# Designing an antibody against human Pcf11

A phenylalanine on a loop between helices marks this site on the CID domain of human Pcf11, a pre-mRNA cleavage complex 2 protein.

Target sequence: AREDACRDYQSSLEDLTFNSKPHINMLTILAEENLPFAKEIVSLIEAQTAKAPSSEKLPVMYLMDSIVKNVGREYLTAFTKNLVATFICVFEKVDENTRKSLFKLRSTWDEIFPLKKLYALDVRVNSLD

Starting antibody Fv: VH: QVQLQESGPGLVKPSETLSLTCTVSGFSVSRYFLHWVRQAPGKGLEWLGVIYYKAYINYNTPFTSRLTISVDTSKNQFSLKLSSVTAADTAVYYCARFIIRDSDHWGQGTLVTVSS VL: EIVLTQSPDFQSVTPKEKVTITCRASQSVDNSLHWYQQKPDQSPKLLIKHASKLESGIPSRFSGSGSGTDFTLTINSLEAEDAATYYCQQAFDEIVTFGQGTKLEIK

Modelled complex:
């Protein structure tokens, strides 16, 4: 069950190659249905941000955003652990228009992620910009 | 390899239910977003709706009260039912698997005529 | 719903000329805009995906550009076989929409 759920999630996650609201919504619903496996699913999503081509990284960041806002719970805790590293990894490897989108995304997180993490994120982004 | 093929009655009477089936080979209907699109004679393409088995369904706004899309995983098929049809529902109906990664696939289309 | 408006609706073109078709979205669709070609009695055929990526097997005379709300399909050196109707499609939103179509004819 766990291994099948994670395999199925990973396969569909790899198909998220552009900003598709239906696809992001579907993966968010599946994340909620698989809440007991939140750590594993978070790991898959974080790995996808790293391995996806630069043009396909932003949709995966939107998926993370959707899950933390619409499911929360164990997903919020799990994504928070590597938030700075994940964001920076993507930020470094994408073009200027995508960076603008990442700034907009960050601007929606003030009441979502712990303030201390967001300050650390902002410091790292400023040092790279 | 990947194929989609529409089937169903070509003639439907007004006020009845239009029912079509898309038979799929080369992939599982439970793993992809599956769409219905139609095209009235001489007109443009009109998206009807989409299903992802057990996880997502959405219909174009004008059809929300009349349209049902469903999946039969045992037959690897997905279906369309459109109730209370009128002549305005006469069209070529396509089933499709839209762009994922590197592929886009459409059925050949089937004409459904609504006439007494 | 995101409305896609194509221009022109019709165009009659001499072979070997350059053709430009535009698609304007009523709101941003990022790069989630795709171009299809449809010949009479055939299913739509994908030409360009993600605004600018040429689909495998499509001649290099086809290209796409744009992002956000303004998109362009270009056919360099039109061939007789390019006579068809062209549609843009956005798959960004929960409701997929198509442009009204642009019919190209050869003089």
């Amino acid at each position: 069950a766990r291994e099948d759920a994670c395999r199925d999630y990973q396969s569909s996650l790899e198909d998220l190659t552009f900003n598709s609201k239906p696809h992001i919504n579907m993966l968010t619903i599946l994340a909620e249905e698989n809440l007991p496996f939140a750590k594993e699913i978070v790991s898959l999503i974080e790995a996808q941000t790293a391995k996806a081509p630069s043009s396909e990284k932003l949709p995966v960041m939107y998926l993370m955003d959707s899950i933390v806002k619409n499911v929360g719970r164990e997903y919020l805790t799990a994504f928070t652990k590597n938030l700075v590293a994940t964001f920076i990894c993507v930020f470094e490897k994408v073009d200027e228009n995508t960076r603008k989108s990442l700034f907009k995304l960050r601007s929606t997180w003030d009441e979502i992620f712990p303030l201390k993490k967001l300050y650390a994120l902002d410091v790292r982004v400023n040092s790279l910009d | 390899q990947v194929q989609l093929q529409e089937s169903g009655p070509g003639l439907v009477k007004p006020s009845e239910t239009l029912s079509l089936t898309c038979t799929v080979s080369g992939f599982s209907v439970s793993r992809y977003f599956l769409h219905w699109v139609r095209q009235a004679p001489g007109k443009g393409l009109e998206w009807l709706g989409v299903i992802y088995y057990k996880a997502y369904i959405n219909y174009n706004t004008p059809f929300t009260s009349r349209l049902t899309i469903s999946v039969d995983t045992s037959k690897n098929q997905f279906s369309l039912k459109l109730s209370s049809v009128t002549a305005a529902d006469t069209a070529v109906y396509y089933c499709a698997r839209f762009i994922i990664r590197d592929s886009d696939h459409w059925g050949q289309g089937t004409l459904v005529t609504v006439s007494s | 719903e995101i409305v896609l408006t194509q221009s022109p609706d019709f165009q009659s073109v001499t072979p070997k000329e350059k053709v430009t078709i535009t698609c304007r979205a009523s709101q941003s669709v990022d790069n989630s805009l795709h171009w299809y070609q449809q010949k009479p009695d055939q299913s739509p055929k994908l030409l360009i995906k993600h605004a600018s990526k040429l689909e495998s097997g499509i001649p290099s005379r086809f290209s796409g550009s744009g992002s956000g709300t303004d998109f362009t399909l270009t056919i360099n050196s039109l061939e007789a076989e390019d006579a068809a109707t062209y549609y843009c499609q956005q798959a960004f939103d929960e409701i997929v929409t198509f442009g009204q179509g642009t019919k190209l004819e050869i003089k």

Numbering runs sequentially along each chain. Initially, the light chain surrounds that residue, target Phe18, and reaches Asn19 and Lys21. The heavy chain covers the target's Pro22, His23 and Met26 and pairs arginines with its acidic Asp8, Glu14 and Asp15.

All structures and effects on binding here are computational predictions, not measurements. Each candidate modifies the baseline, the best design so far, and its changes carry forward only where stated.

## Candidate 1

Q: Heavy-chain Tyr52 rests on target Met26; light-chain Ser32 meets Phe18 and hydrogen-bonds to the Asn19 backbone. What do heavy-chain Y52Q and light-chain S32Y do?

A: Predicted binding is far weaker, with no reliable pose. Lost aromatic packing or crowding beside Phe18 could be responsible.

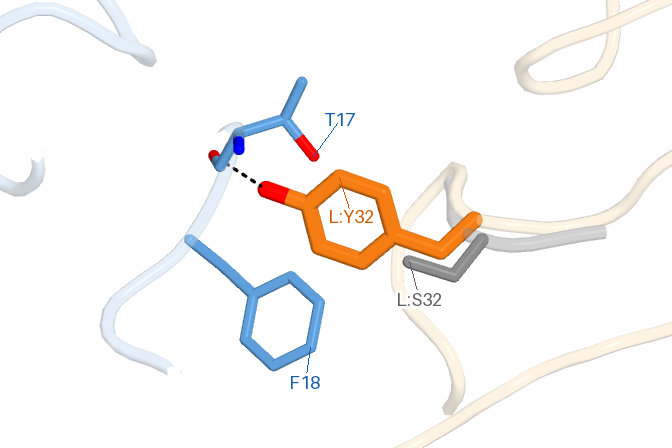
Light-chain S32Y near target Thr17 and Phe18, with the old binder overlaid on the new pose (old side chain gray, new orange, target blue). Each close-up shows one of several predicted models, with close polar atoms joined by dashes; some don't hold up in repeat predictions, and the text doesn't count them.

## Candidate 2

Q: Heavy-chain Ala55 grazes target Met26, Ile29 and Leu30, Ile99 brushes Phe18, and Ser103 makes no lasting contact. How does heavy-chain A55G/I99L/S103T fare?

A: The modelled interface deteriorates sharply, and placement becomes uncertain. Those faint contacts do not explain it.

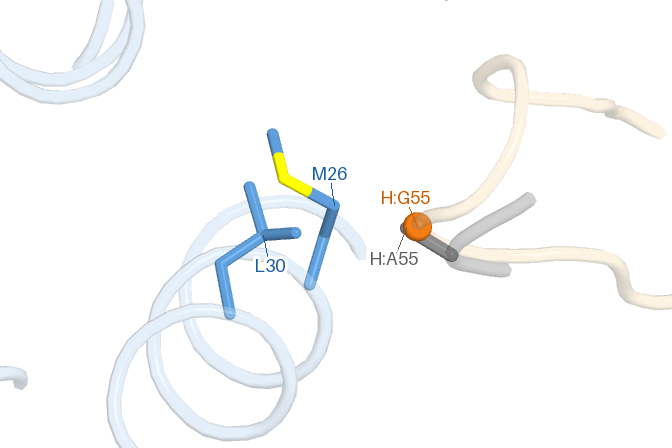
Heavy-chain A55G beside target Met26 and Leu30.

## Candidate 3

Q: Heavy-chain Phe33 covers target Pro22, His23 and Met26, and Arg101 salt-bridges Glu14 and Asp15; light-chain Glu94 skims Lys21, Pro22 and Asn25. What follows from heavy-chain F33M/R101Y with light-chain E94Y?

A: A large predicted loss. No dependable pose emerges, perhaps because ring packing and charge pairing are removed together.

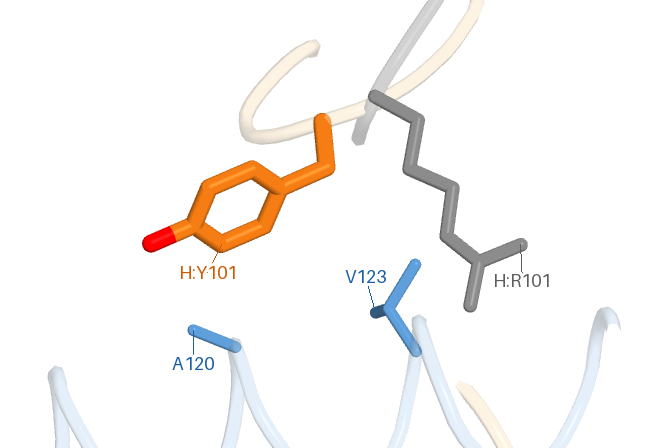
Heavy-chain R101Y with target Ala120 and Val123, the old binder overlaid on the new pose.

## Candidate 4

Q: Heavy-chain Tyr52 contacts target Met26, and light-chain Asp93 pairs with Lys21. What about heavy-chain Y52W with light-chain D93V?

A: Predicted affinity is much lower, and the pose is unresolved. The bulkier ring or the missing charge may be at fault.

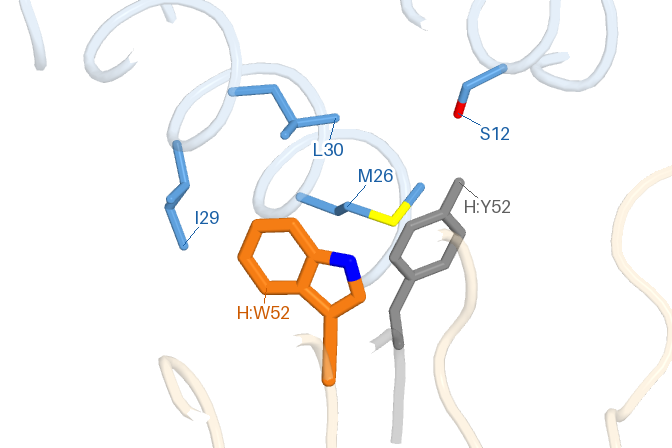
Heavy-chain Y52W among target Ser12, Met26, Ile29 and Leu30.

## Candidate 5

Q: Heavy-chain Tyr56 lies against target Pro22, Asn25 and Met26, while Arg101 pairs with Glu14 and Asp15. What does heavy-chain Y56F/R101H do?

A: It is predicted to bind far worse, without a trustworthy pose. Short, mostly neutral histidine may suit these acids poorly, though the lost hydroxyl could also matter.

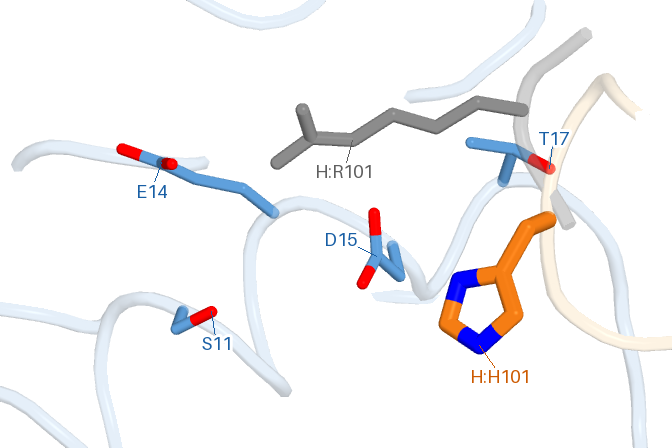
Heavy-chain R101H near target Ser11, Glu14, Asp15 and Thr17.

## Candidate 6

Q: Light-chain Ser32 touches target Phe18 and Asn19, and Phe92 meets Asn19 and Lys21; heavy-chain Ala55 grazes the Met26 helix. How does heavy-chain A55G with light-chain S32G/F92Y fare?

A: Predicted binding is weaker. Tyr92 preserves the packing and a backbone hydrogen bond to Lys21, and Gly55 brushes Ile29. Gly32 loses steady contact, a plausible cause.

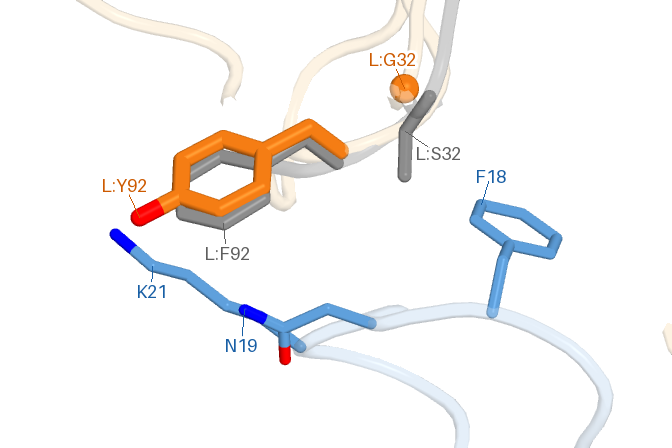
Light-chain S32G/F92Y beside target Phe18, Asn19 and Lys21.

## Candidate 7

Q: Heavy-chain Tyr52 meets target Met26; light-chain Ser32 touches Phe18 and Asn19, while Val96 lacks a steady partner. What comes of heavy-chain Y52F with light-chain S32A/V96Y?

A: The modelled interface improves greatly, making this the baseline. Phe52 keeps Met26, Ala32 keeps Phe18, Tyr96 just reaches Pro22, and light-chain Glu94 gains a hydrogen bond to Asn25. A better nonpolar fit is plausible, but no change is isolated.

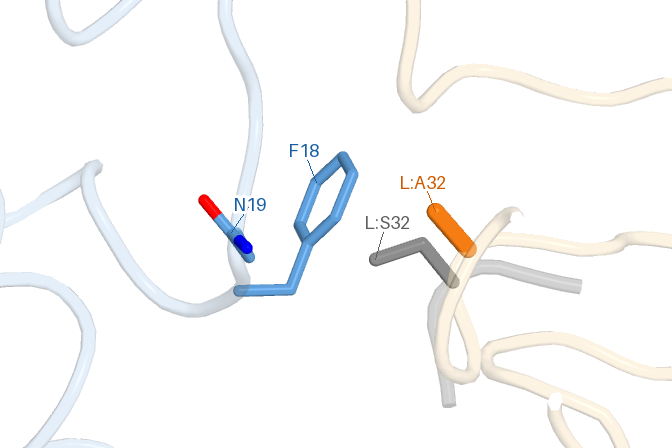
Light-chain S32A beside target Phe18 and Asn19.

## Candidate 8

Q: Heavy-chain Phe52 sits on target Met26, and light-chain Tyr96 brushes Pro22. What happens with heavy-chain F52Y and light-chain Y96V?

A: Predicted affinity is lower. Tyr52 still meets Met26, but Val96 falls short of the target. At least one of Phe52 and Tyr96 therefore appears to help.

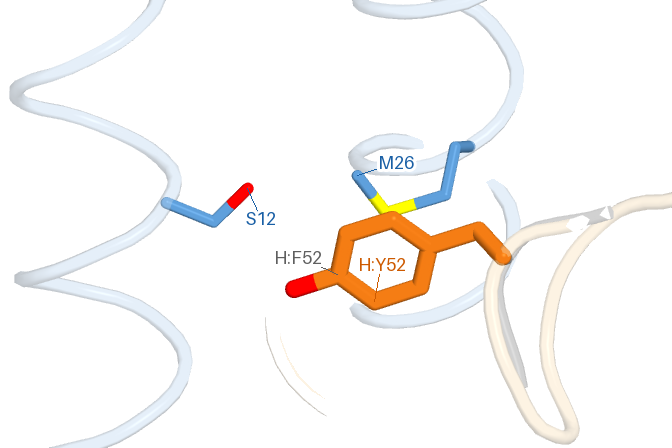
Heavy-chain F52Y near target Ser12 and Met26.

## Candidate 9

Q: Heavy-chain Tyr32 skims target Asp15; light-chain Phe92 lies along Asn19 and Lys21. What do heavy-chain Y32K and light-chain F92D do?

A: The predicted loss is large, leaving no credible pose. Tyrosine preserved the contacts at position 92, so losing the ring may matter, although the lysine could contribute.

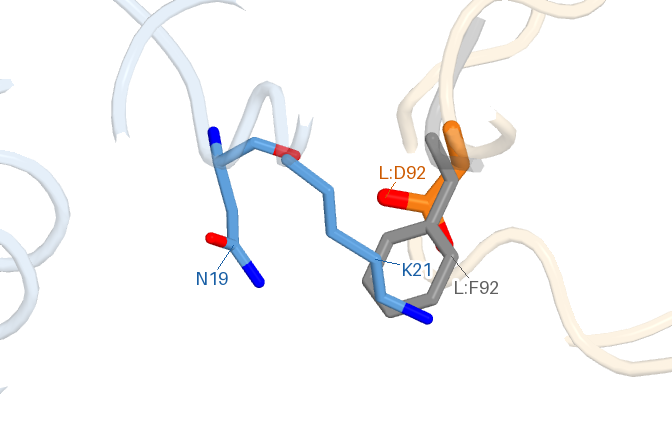
Light-chain F92D beside target Asn19 and Lys21.

## Candidate 10

Q: Heavy-chain Arg31 presses against and salt-bridges target Asp8, while Ile100 has no stable contact. How does heavy-chain R31K/I100T fare?

A: It is predicted to bind better and becomes the baseline. Lys31 retains the bridge, and Thr100 lightly touches Asp15. A small polar residue may suit this acidic surface better than isoleucine.

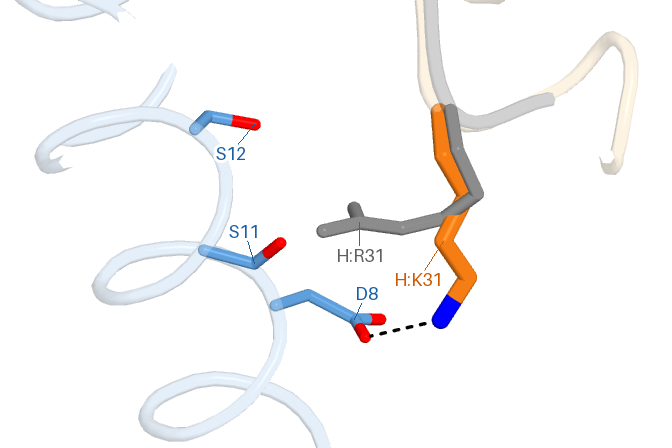
Heavy-chain R31K near target Asp8, Ser11 and Ser12.

## Candidate 11

Q: Heavy-chain Lys31 pairs with target Asp8, and light-chain Ala32 contacts Phe18. What about heavy-chain K31R with light-chain A32S?

A: Predicted binding is about the same, so the baseline stays. Arg31 adds hydrogen bonds to Ser11 and the Asp8 backbone, and Ser32 to the Asn19 backbone. These may merely replace bonds to water.

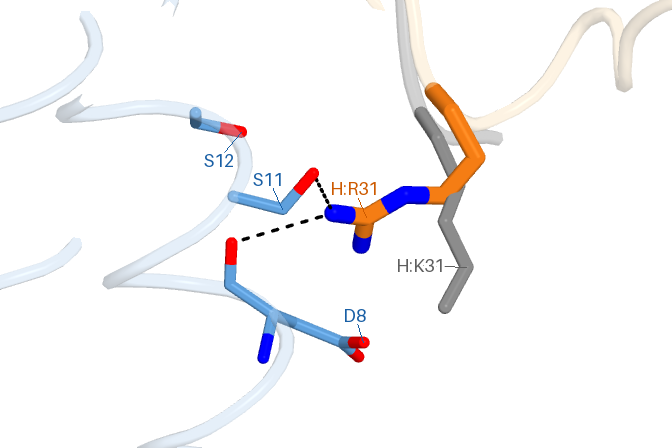
Heavy-chain K31R near target Asp8, Ser11 and Ser12.

## Candidate 12

Q: Heavy-chain Tyr32 grazes target Asp15; light-chain His50 leans on Thr17 and Phe18. What follows from heavy-chain Y32H with light-chain H50S?

A: A slight predicted gain, and both carry forward. His32 still grazes Asp15, and Ser50 keeps only faint contact. Heavy-chain Ile99 and light-chain His34 now meet Phe18, and light-chain Lys53 hydrogen-bonds to target Ser55. The smaller serine may let its neighbours approach.

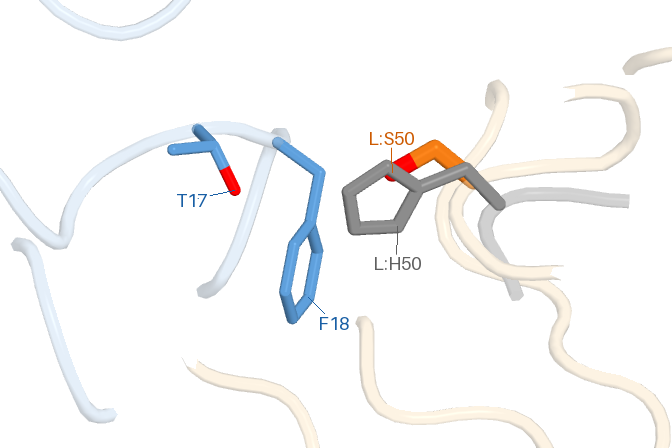
Light-chain H50S beside target Thr17 and Phe18.

## Candidate 13

Q: Light-chain Ala32 and Tyr96 rest against target Phe18 and Pro22, respectively. What does light-chain A32W/Y96F do?

A: The modelled interface deteriorates markedly. Trp32 touches Phe18 and Asn19, and Phe96 keeps Pro22, but light-chain Asp30, His34 and Lys53 lose their links to Asn19, Phe18 and Ser55. Tryptophan's bulk probably displaces them.

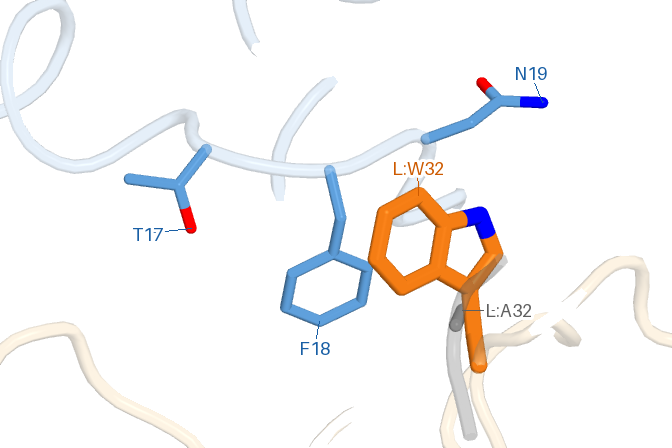
Light-chain A32W near target Thr17, Phe18 and Asn19.

## Candidate 14

Q: Heavy-chain Arg101 now touches target Thr17, hydrogen-bonds to the Glu14 backbone and salt-bridges Glu56; light-chain Asp30 hydrogen-bonds to Asn19. How does heavy-chain R101Y with light-chain D30S fare?

A: Predicted binding weakens. Ser30 preserves the Asn19 bond, whereas Tyr101 only rests on Asp15, suggesting that the lost positive charge matters.

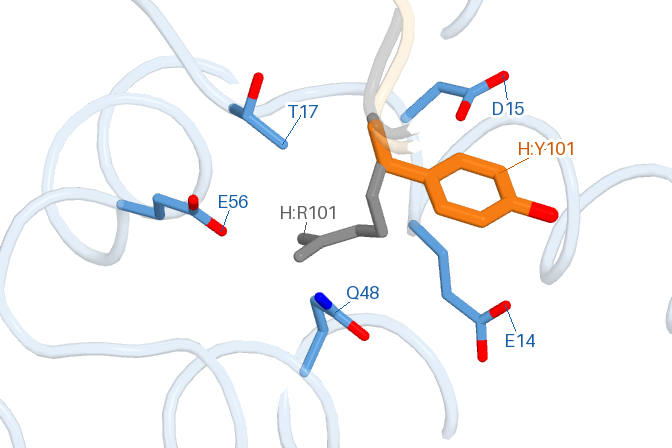
Heavy-chain R101Y among target Glu14, Asp15, Thr17 and Glu56.

## Candidate 15

Q: Heavy-chain Ala55 meets target Leu30, Ile99 meets Phe18, and Arg101 engages Glu14, Thr17 and Glu56. What comes of heavy-chain A55G/I99V/R101K?

A: Predicted affinity is essentially unchanged, and the baseline stands. Gly55 skims Met26 and Ile29, Val99 keeps Phe18, and Lys101 salt-bridges Glu14. Conserving charge and nonpolar packing seems sufficient here.

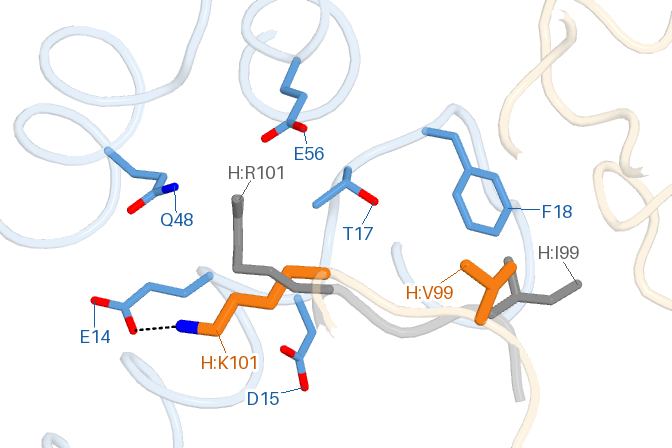
Heavy-chain I99V/R101K near target Glu14, Asp15, Phe18 and Glu56.

## Candidate 16

Q: Heavy-chain Phe52 covers target Met26, and light-chain Asp30 hydrogen-bonds to Asn19. What do heavy-chain F52P and light-chain D30F do?

A: This candidate is predicted to bind much worse. Phe30 lies against Asn19 and Tyr62 without the hydrogen bond. Pro52 loses contact, and heavy-chain Tyr56 leaves Pro22 and Asn25, suggesting that proline distorts CDR-H2.

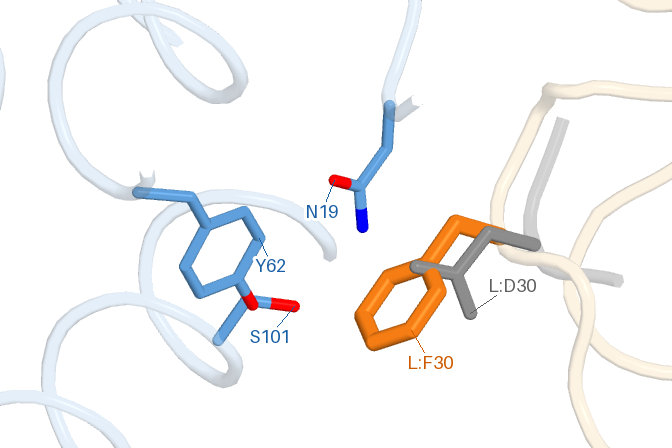
Light-chain D30F near target Asn19, Tyr62 and Ser101.

## Candidate 17

Q: Heavy-chain Phe33 and Tyr56 cover the target's Pro22–Met26 patch, while Arg101 engages Glu14, Thr17 and Glu56. How does heavy-chain F33E/Y56S/R101K fare?

A: Predicted affinity is far lower. Glu33 holds only His23, Ser56 scarcely reaches Met26, and Lys101 salt-bridges Asp15. Lysine was tolerated in candidate 15, so the missing rings are the likelier cause.

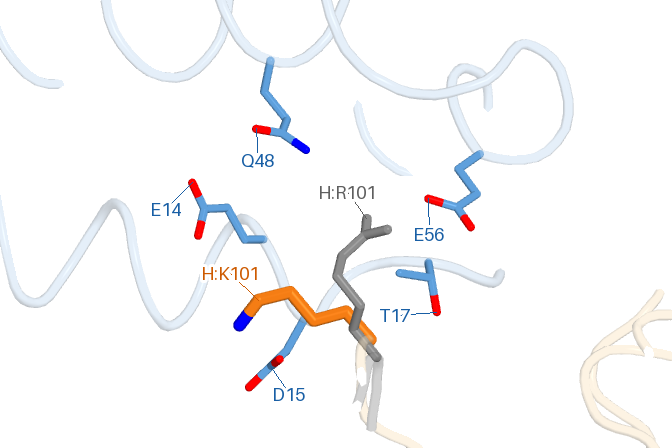
Heavy-chain R101K among target Glu14, Asp15, Thr17 and Glu56.

## What the target wants

Candidate 12 is the overall best, with far stronger predicted binding than the start. It carries heavy-chain R31K/Y32H/Y52F/I100T and light-chain S32A/H50S/V96Y.

Final sequence: VH: QVQLQESGPGLVKPSETLSLTCTVSGFSVSKHFLHWVRQAPGKGLEWLGVIFYKAYINYNTPFTSRLTISVDTSKNQFSLKLSSVTAADTAVYYCARFITRDSDHWGQGTLVTVSS VL: EIVLTQSPDFQSVTPKEKVTITCRASQSVDNALHWYQQKPDQSPKLLIKSASKLESGIPSRFSGSGSGTDFTLTINSLEAEDAATYYCQQAFDEIYTFGQGTKLEIK

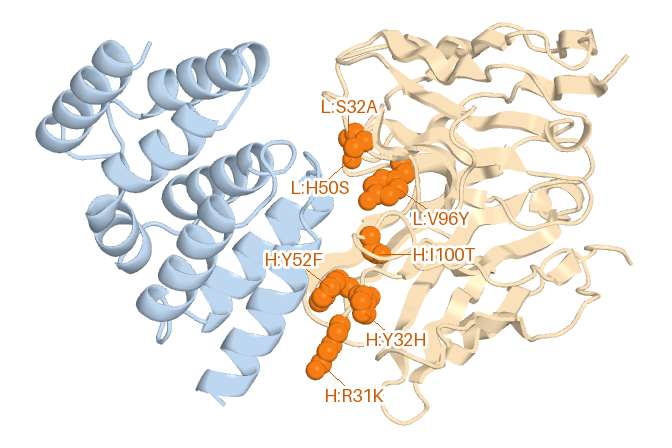
The final complex, target pale blue and binder pale orange, with side chains that differ from the start as orange spheres.

Because changes came in groups, individual preferences are inferences. Over the target's Pro22–Met26 patch, the predictions favor aromatic rings: heavy-chain Phe33, Phe52 and Tyr56, and light-chain Tyr96. Around target Phe18, they favor alanine or serine at light-chain 32, an aliphatic residue at heavy-chain 99 and, tentatively, serine at light-chain 50. Along target Asn19 and Lys21, they favor a ring at light-chain 92 and a hydrogen-bonding side chain at light-chain 30. Facing the target's acids, they favor lysine or arginine at heavy-chain 31 and 101.

The predictions argue against large rings or glycine at light-chain 32, neutral residues at heavy-chain 101, and glutamine, tryptophan or proline at heavy-chain 52. They also disfavor trading the rings over target Met26 for polar side chains.